# Reading a minibinder's interface with a DUF3237 protein

Our target was a DUF3237 domain-containing protein from Lachnospiraceae. Its site spread across several β-strands and their adjoining loops, mixing hydrophobic side chains with polar and charged ones.

Here is the target's sequence: MNTQLSNLNDSLVSGTEILTIDVLLKEFNEVKGHKGEALMILFDGYCHSEIFDGVILNGGVDTQRQDAGSNLRTLSARYILQGKDFEGKECCIFIENNGTSDGGRFTTTPKILTDSEALKELEDTDLVGSISSTDEEGHIQIHICVK

And here is the 66-residue starting minibinder: MPIRVNIEEAIRLLEEALEDPSPGFSVVKSKNGDPYVFIEKGDVLYIHPIDDPEIEEKVERLKRLR

Co-folded model of the target and the binder:
Amino acid sequence: MNTQLSNLNDSLVSGTEILTIDVLLKEFNEVKGHKGEALMILFDGYCHSEIFDGVILNGGVDTQRQDAGSNLRTLSARYILQGKDFEGKECCIFIENNGTSDGGRFTTTPKILTDSEALKELEDTDLVGSISSTDEEGHIQIHICVK
Amino acid sequence: MPIRVNIEEAIRLLEEALEDPSPGFSVVKSKNGDPYVFIEKGDVLYIHPIDDPEIEEKVERLKRLR
């Protein structure tokens, strides 16, 4: 029986949600320093999406910083998923999502690296992410879509 | 990832949520039990610790409206 997906390009249409990441937030560690503030949000999670099924390896973290006197806050979320691509082959996906907020606007640019041959075009795909909460405490979803 | 906002913006977001018929919010505790309020607005999720009486009051009002 053939799989539903035989070519990733058929899924890379603008607006398509290609990865849904279930993020389980673990810890919020803040420091108010003399020259700025920092927050590290630790998380685990999983991804059960059509193109990839796996879990977040230990070490998922979002690091946010804001210098004293600045209205700009930066974030950098970095994590590795380990699982299987849509061809059933084991692989990893690294996701780095960097962004800046000025108090009213928040912009991010997710970037992907992977050792999967089936998913390799994601490394060159312009992506956008969004966030939703769920009914479960500490459980959010990240929706990664083709731009 | 949710973005930490300052207390003035957190209060504005909570006030907007109190006027919303279907606000997106939740409360999450860290391992040490420190609570944070999460507020969804558009494609963004904002967070602030629940460490000020005004924040606490608005979060409790949101819980009662659900």
């Amino acid at each position: 029986m053939n799989t539903q997906l035989s070519n990733l390009n058929d899924s890379l249409v603008s607006g398509t949600e290609i990865l849904t990441i279930d993020v389980l937030l673990k810890e919020f560690n803040e420091v108010k320093g003399h020259k700025g503030e920092a927050l590290m949000i630790l998380f685990d999670g999983y991804c059960h999406s059509e193109i990839f099924d796996g879990v977040i390896l230990n070490g998922g973290v979002d690091t946010q910083r804001q210098d004293a006197g600045s209205n700009l806050r930066t974030l950098s979320a970095r994590y590795i998923l380990q699982g299987k691509d849509f061809e059933g082959k084991e692989c990893c996906i690294f996701i780095e999502n960097n962004g800046t907020s000025d108090g009213g606007r928040f912009t991010t640019t997710p970037k992907i690296l992977t050792d999967s041959e089936a998913l390799k075009e994601l490394e060159d795909t312009d992506l956008v992410g969004s966030i939703s909460s769920t009914d479960e405490e500490g459980h959010i979803q990240i929706h990664i879509c083709v731009k | 990832m949710p973005i930490r906002v300052n207390i003035e913006e957190a209060i504005r977001l909570l006030e907007e949520a109190l006027e919303d018929p279907s606000p997106g919010f939740s409360v999450v505790k860290s391992k040490n039990g420190d609570p944070y309020v999460f507020i969804e607005k558009g494609d963004v999720l904002y967070i602030h610790p629940i460490d000020d009486p005004e924040i606490e009051e608005k979060v409790e009002r949101l819980k009662r409206l659900r």

The binder's N-terminal loop lay against target residues including F43, Q64, R73 and F106, while its strands met the target's L25, F28, I131 and S133.

Let's walk through a ranked series of variants. Each step mutated the best design so far, which we'll call the reference, and was compared with it. Every structure and outcome here came from computation, with nothing measured at the bench. Mutations always refer to the binder.

## 1. K29M and D43M

We begin with two charged loop residues, both changed to methionine. Binder K29 had made a backbone hydrogen bond to target E137, and binder D43 had rested against target S130. Predicted affinity fell sharply, so the starting design remained the reference. The variant could not be placed reliably on the target, and the loss could not be assigned to either mutation.

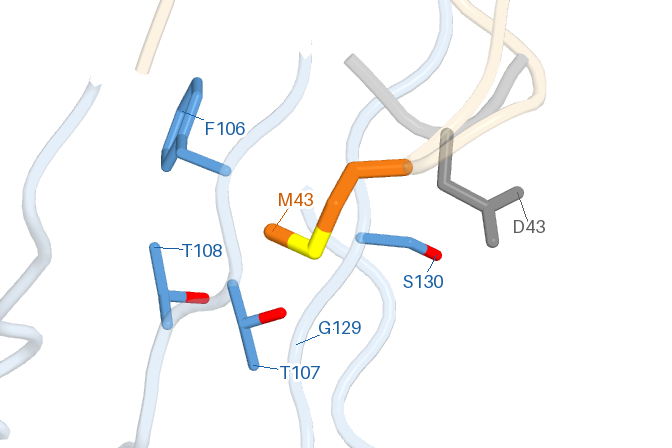
D43M near target F106, T108 and S130, with the old side chain in gray, the new one in orange and target residues in blue. Only one of the repeated predictions is pictured each time, with dashes for its possible hydrogen bonds; only those that persist from model to model count as bonds in the text.

## 2. R4Y

Tyrosine replaced binder R4, which had formed a salt bridge with target E30, leaned on L39 and R73, and made backbone hydrogen bonds to Q64 and R73. It also sat near the like charge of target K32. Predicted affinity fell. No dependable pose emerged, but the salt bridge may have been worth more than any relief from repulsion.

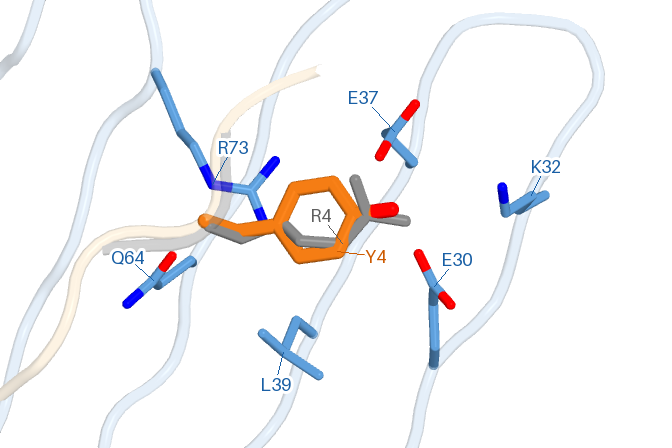
R4Y among target E30, K32, L39, Q64 and R73.

## 3. Y36L and D43E

Binder Y36, in the second strand, had touched target F28 and hydrogen-bonded to E30. It became leucine, while binder D43, beside target S130, grew into glutamate. The pair lowered predicted affinity. Losing the aromatic ring is one possible cause, though the binding geometry was uncertain and neither mutation was tested alone.

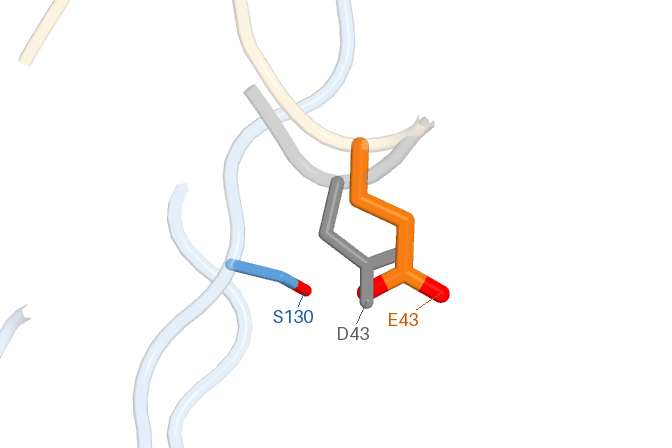
D43E beside target S130.

## 4. I3L

In the N-terminal loop, binder I3 had nestled against target R73, L75, S101 and F106. Changing it to leucine simply moved a branch along the side chain. Predicted affinity rose, and I3L entered the reference.

Leucine kept the contacts with target S101 and F106, and neighbouring binder P2 now reached target I131. Since leucine itself touched less of the target, the benefit may have come from how the loop settled.

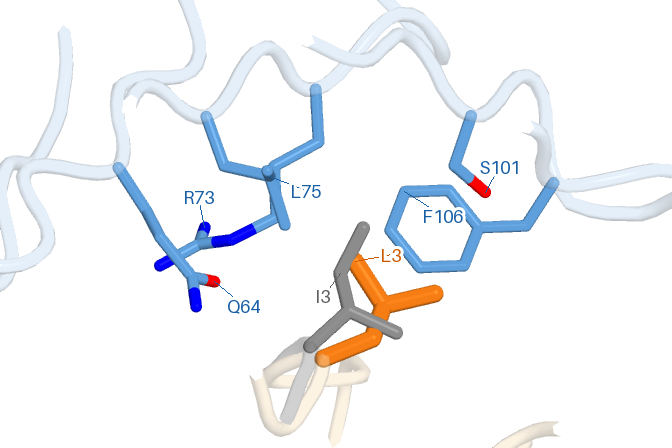
I3L with target R73, L75, S101 and F106.

## 5. E40N

Next, binder E40, a second-strand residue hydrogen-bonded to target S133, became asparagine. There was a steep fall in predicted affinity. With no trustworthy pose, we can only infer that the shorter, neutral side chain lacked the reach or charge that suited this spot.

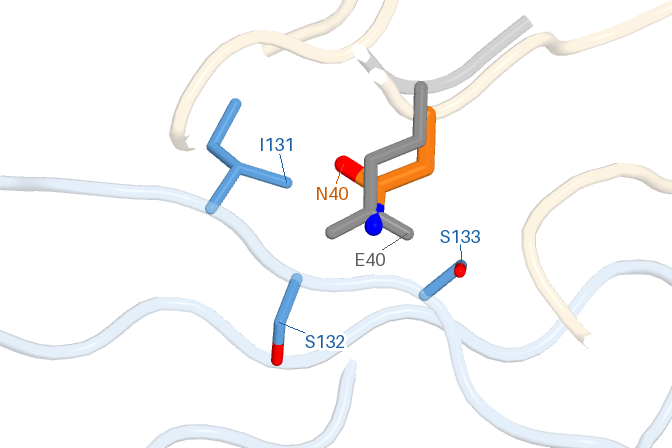
E40N alongside target I131, S132 and S133.

## 6. K31P

Binder K31, a loop residue lying against target E27, was exchanged for proline. Predicted affinity went down. Proline still touched target E27 and added K26, so the contacts don't explain the result. Perhaps its ring restricted the loop's backbone unfavorably.

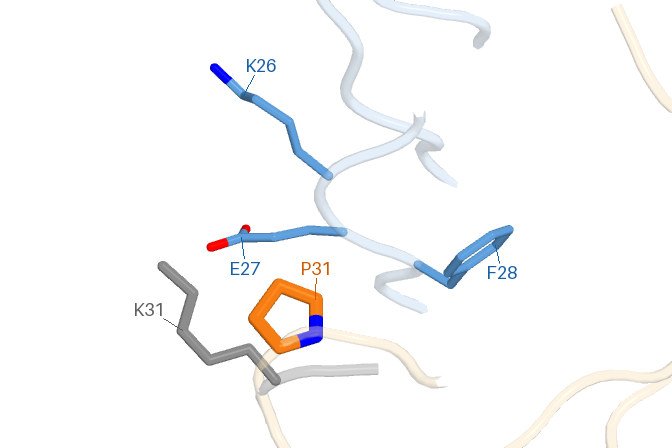
K31P near target K26, E27 and F28.

## 7. P2W and Y36A

This step enlarged one side chain and trimmed another. Binder P2 had contacted target I131 and I140, with a backbone hydrogen bond to Q64, while binder Y36 had engaged target F28 and E30. With tryptophan and alanine in their places, predicted affinity fell.

The tryptophan gained target F43 and a hydrogen bond to D62, but left I131. The alanine still touched target F28 but could not bond to E30, and binder R4 lost its backbone bond to target R73. Either mutation could have cost more than the new contacts returned.

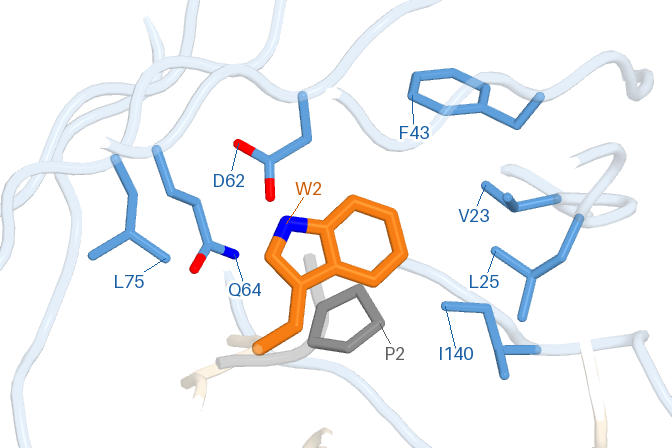
P2W among target F43, D62, Q64 and I140.

## 8. V28F

In the first strand, binder V28 had touched the target's F28 and G138. When it became phenylalanine, predicted affinity rose, and V28F joined I3L in the reference.

The ring kept those contacts and extended to target L25 and E137. Binder S30 also settled against target E27, although binder K29 lost its backbone bond to target E137. A broad, nonpolar ring probably covered this patch more fully than valine could.

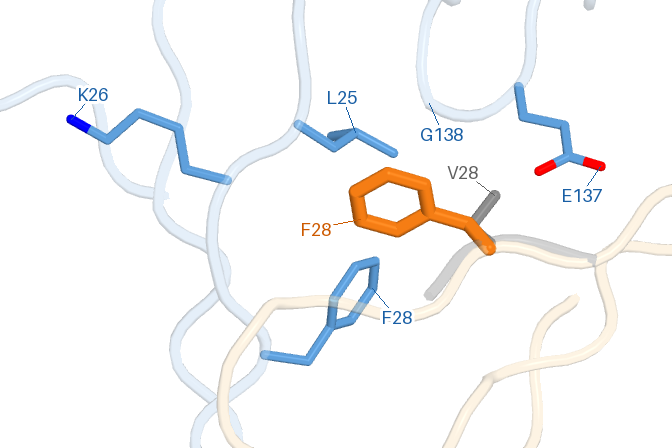
V28F with the target's L25, F28, E137 and G138.

## 9. V27Y

Next door, binder V27 had only grazed target E137. Substituting tyrosine brought predicted affinity down. The ring made fuller contact with target E137, and a close approach between the like charges of binder R4 and target R73 disappeared. Neither change readily accounts for the decline.

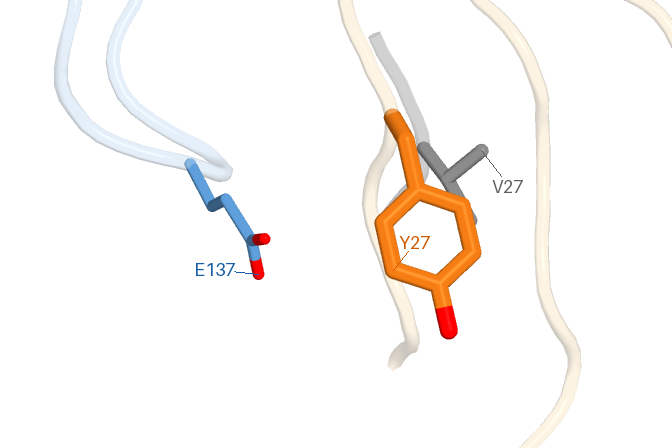
V27Y beside target E137.

## 10. K31M and Y36L

Methionine replaced binder K31, which by now only brushed target K26 and E27. Leucine replaced binder Y36, the partner of target F28 and E30. Predicted affinity dropped.

The methionine lay against both its target neighbours and formed a backbone-to-backbone hydrogen bond with K26. Leucine retained target F28 but gave up the bond to E30, and binder S30 lost its packing and hydrogen bond with target E27. Those losses may have outweighed the gains, though the two mutations' effects could not be separated.

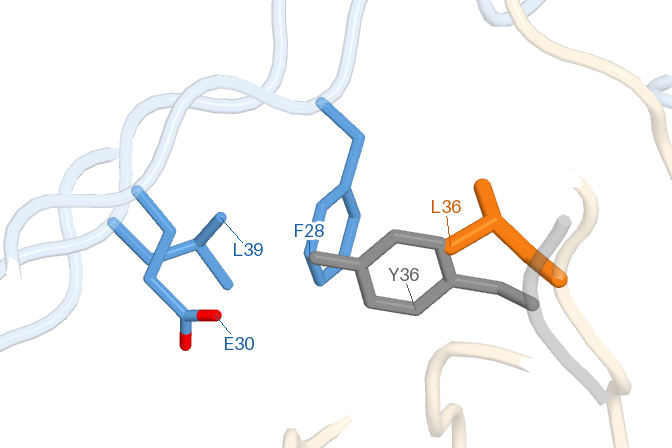
Y36L facing target F28, E30 and L39.

## 11. L3Q

In the current reference, binder L3 touched target R73, S101 and F106. Glutamine put a polar amide in its place. Predicted affinity fell a long way.

Notice that glutamine did find partners, hydrogen-bonding to target S101 and the backbone of G104 and F106. Binder D43 also gained a salt bridge to target R105, while binder V44 shifted from target F106 to R105. The site likely preferred a hydrophobic side chain, because an amide must give up bonds to water to make new ones.

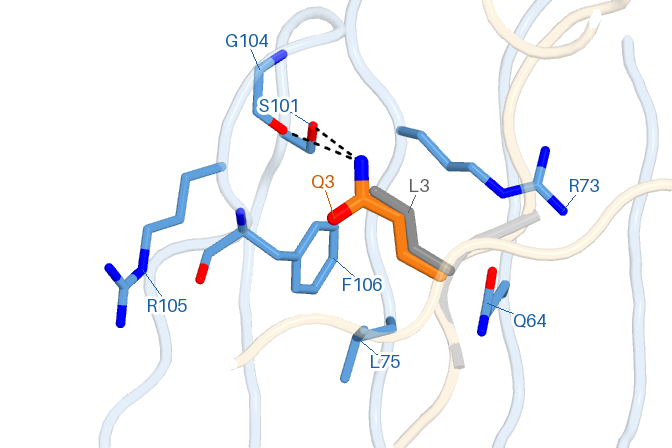
L3Q among target R73, S101, G104, R105 and F106.

## 12. F28P and S30K

Binder F28 had covered target L25, F28, E137 and G138, and binder S30 had hydrogen-bonded to target E27. They became proline and lysine, respectively. The result was a large fall in predicted affinity, with no reliable placement of the binder. Proline removes the aromatic ring and tends to disrupt strands, making it a plausible cause, but lysine may have contributed.

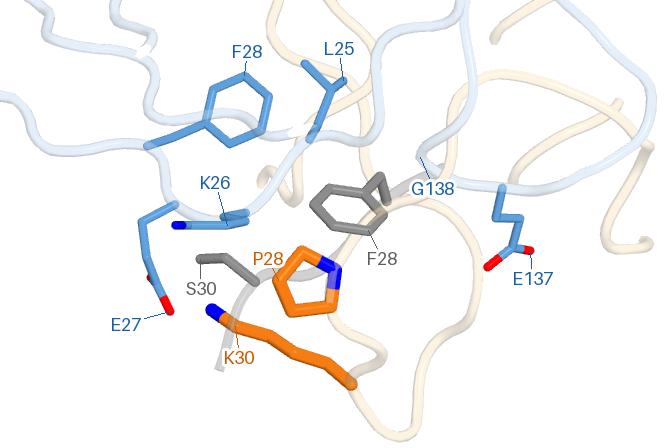
F28P and S30K, laid onto the reference's pose, near target L25, E27, F28 and E137.

## 13. F28Y and S30K

Here lysine again replaced binder S30, the partner of target E27, while binder F28 became tyrosine, adding a hydroxyl to the ring beside target L25. Predicted affinity fell.

Tyrosine preserved the ring's contacts and hydrogen-bonded to the backbone of target L25 and K26. Lysine bonded to the backbone of target F28 instead of to E27. Burying the hydroxyl or replacing the serine could each have carried a cost. The fall was smaller than with proline, suggesting that tyrosine was better tolerated.

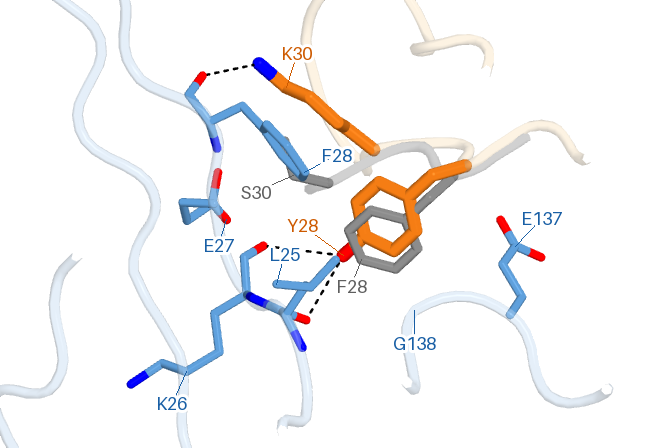
F28Y and S30K with target L25, K26, E27 and F28.

## 14. F28L

This time binder F28 changed alone, with leucine replacing the ring that spanned target L25, F28, E137 and G138. Predicted affinity dropped steeply.

Leucine kept the other contacts but no longer reached target L25. Binder S30 also parted from target E27, and binder P2 from target I131. Hydrophobicity alone was apparently insufficient here, and the ring's reach and flat shape probably mattered.

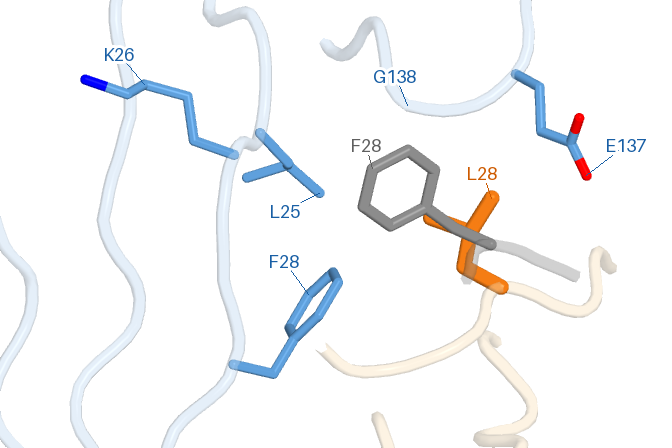
F28L near the target's L25, F28, E137 and G138.

## 15. Y36W and L45I

Binder Y36, against target F28 and hydrogen-bonded to E30, became tryptophan. In the third strand, binder L45, which touched target I131, became isoleucine. Predicted affinity rose, and both mutations were carried forward with I3L and V28F.

Tryptophan gave up the bond to target E30 but spanned F28 and L39, while isoleucine contacted target I131 and S133. Binder L3 gained target L75, and binder M1 traded target A77 for I140. Broader packing may explain the rise, though neither mutation can take the credit alone.

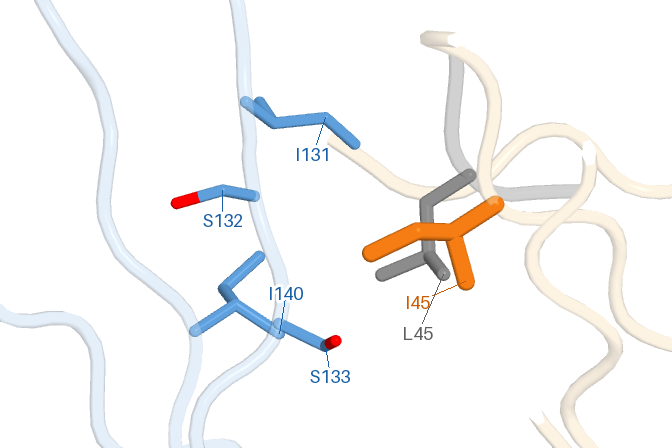
L45I alongside target I131, S132, S133 and I140.

## 16. S30Q

Binder S30, resting against target E27, was lengthened to glutamine. Predicted affinity held about level, and the reference kept its serine. Glutamine hydrogen-bonded to the backbone of target F28, binder K29 regained its backbone bond to target E137, and binder F28 exchanged target E137 for K26. These small trades seemingly balanced out.

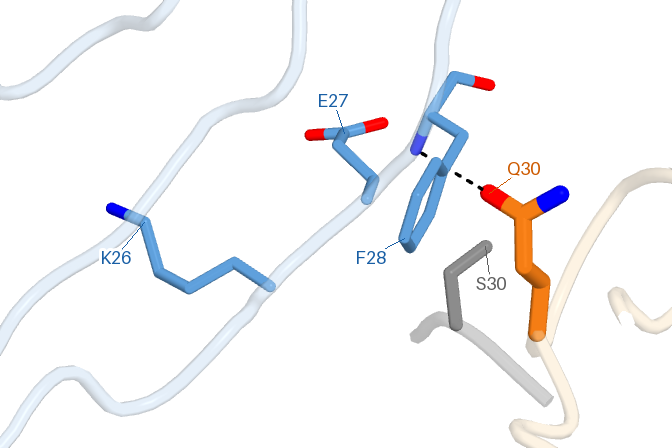
S30Q near target K26, E27 and F28.

## 17. Y46Q

Binder Y46, in the third strand, had made only glancing contact with target G103 and G104. On changing it to glutamine, predicted affinity fell sharply, and no convincing pose remained. Such light contacts don't explain so large a loss. The ring may instead have supported the binder's own fold.

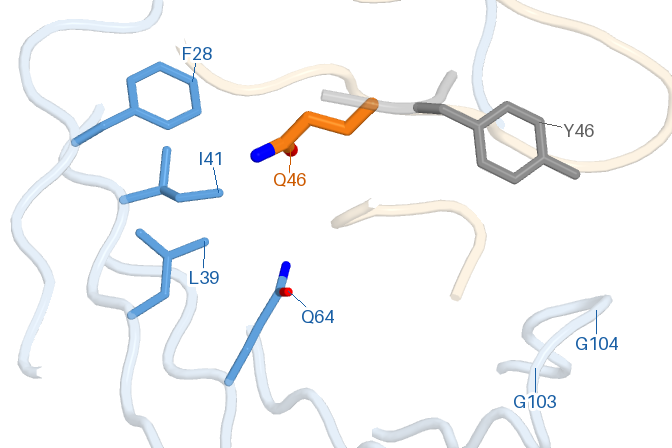
Y46Q with target F28, L39, I41, Q64, G103 and G104.

## What this target wanted

The best design was the variant from step 15, carrying I3L, V28F, Y36W and L45I. Its predicted affinity stood far above the start's, and its interface was modelled with confidence.

Here is its sequence: MPLRVNIEEAIRLLEEALEDPSPGFSVFKSKNGDPWVFIEKGDVIYIHPIDDPEIEEKVERLKRLR

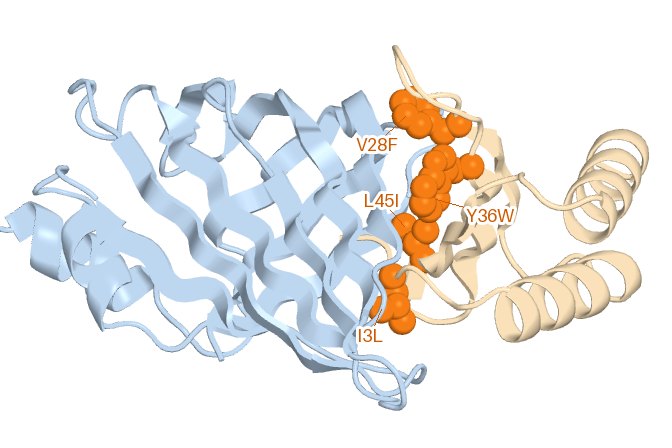
The whole final complex, with the target in pale blue, the binder in pale orange and side chains that differ from the start as orange spheres.

So what should we take away? The predictions favored aromatic coverage around target L25, F28 and L39, supplied by binder F28, W36 and F38. Phenylalanine did best at binder position 28. Tryptophan at 36 did well when paired with isoleucine at 45, beside target I131 and S133. In the N-terminal loop, they favored leucine at position 3, against target L75 and F106.

They also favored keeping binder R4 opposite target E30, binder E40 opposite target S133, and binder Y46 despite its faint contact.

The predictions argued against glutamine at binder position 3, leucine at 28, tyrosine at 27 and proline at 31. Every variant that shrank position 36 also ranked lower, though each carried a second mutation. Extra hydrogen bonds repeatedly failed to raise predicted affinity, so the favored binder combined well-fitted hydrophobic side chains with the polar anchors at positions 4 and 40.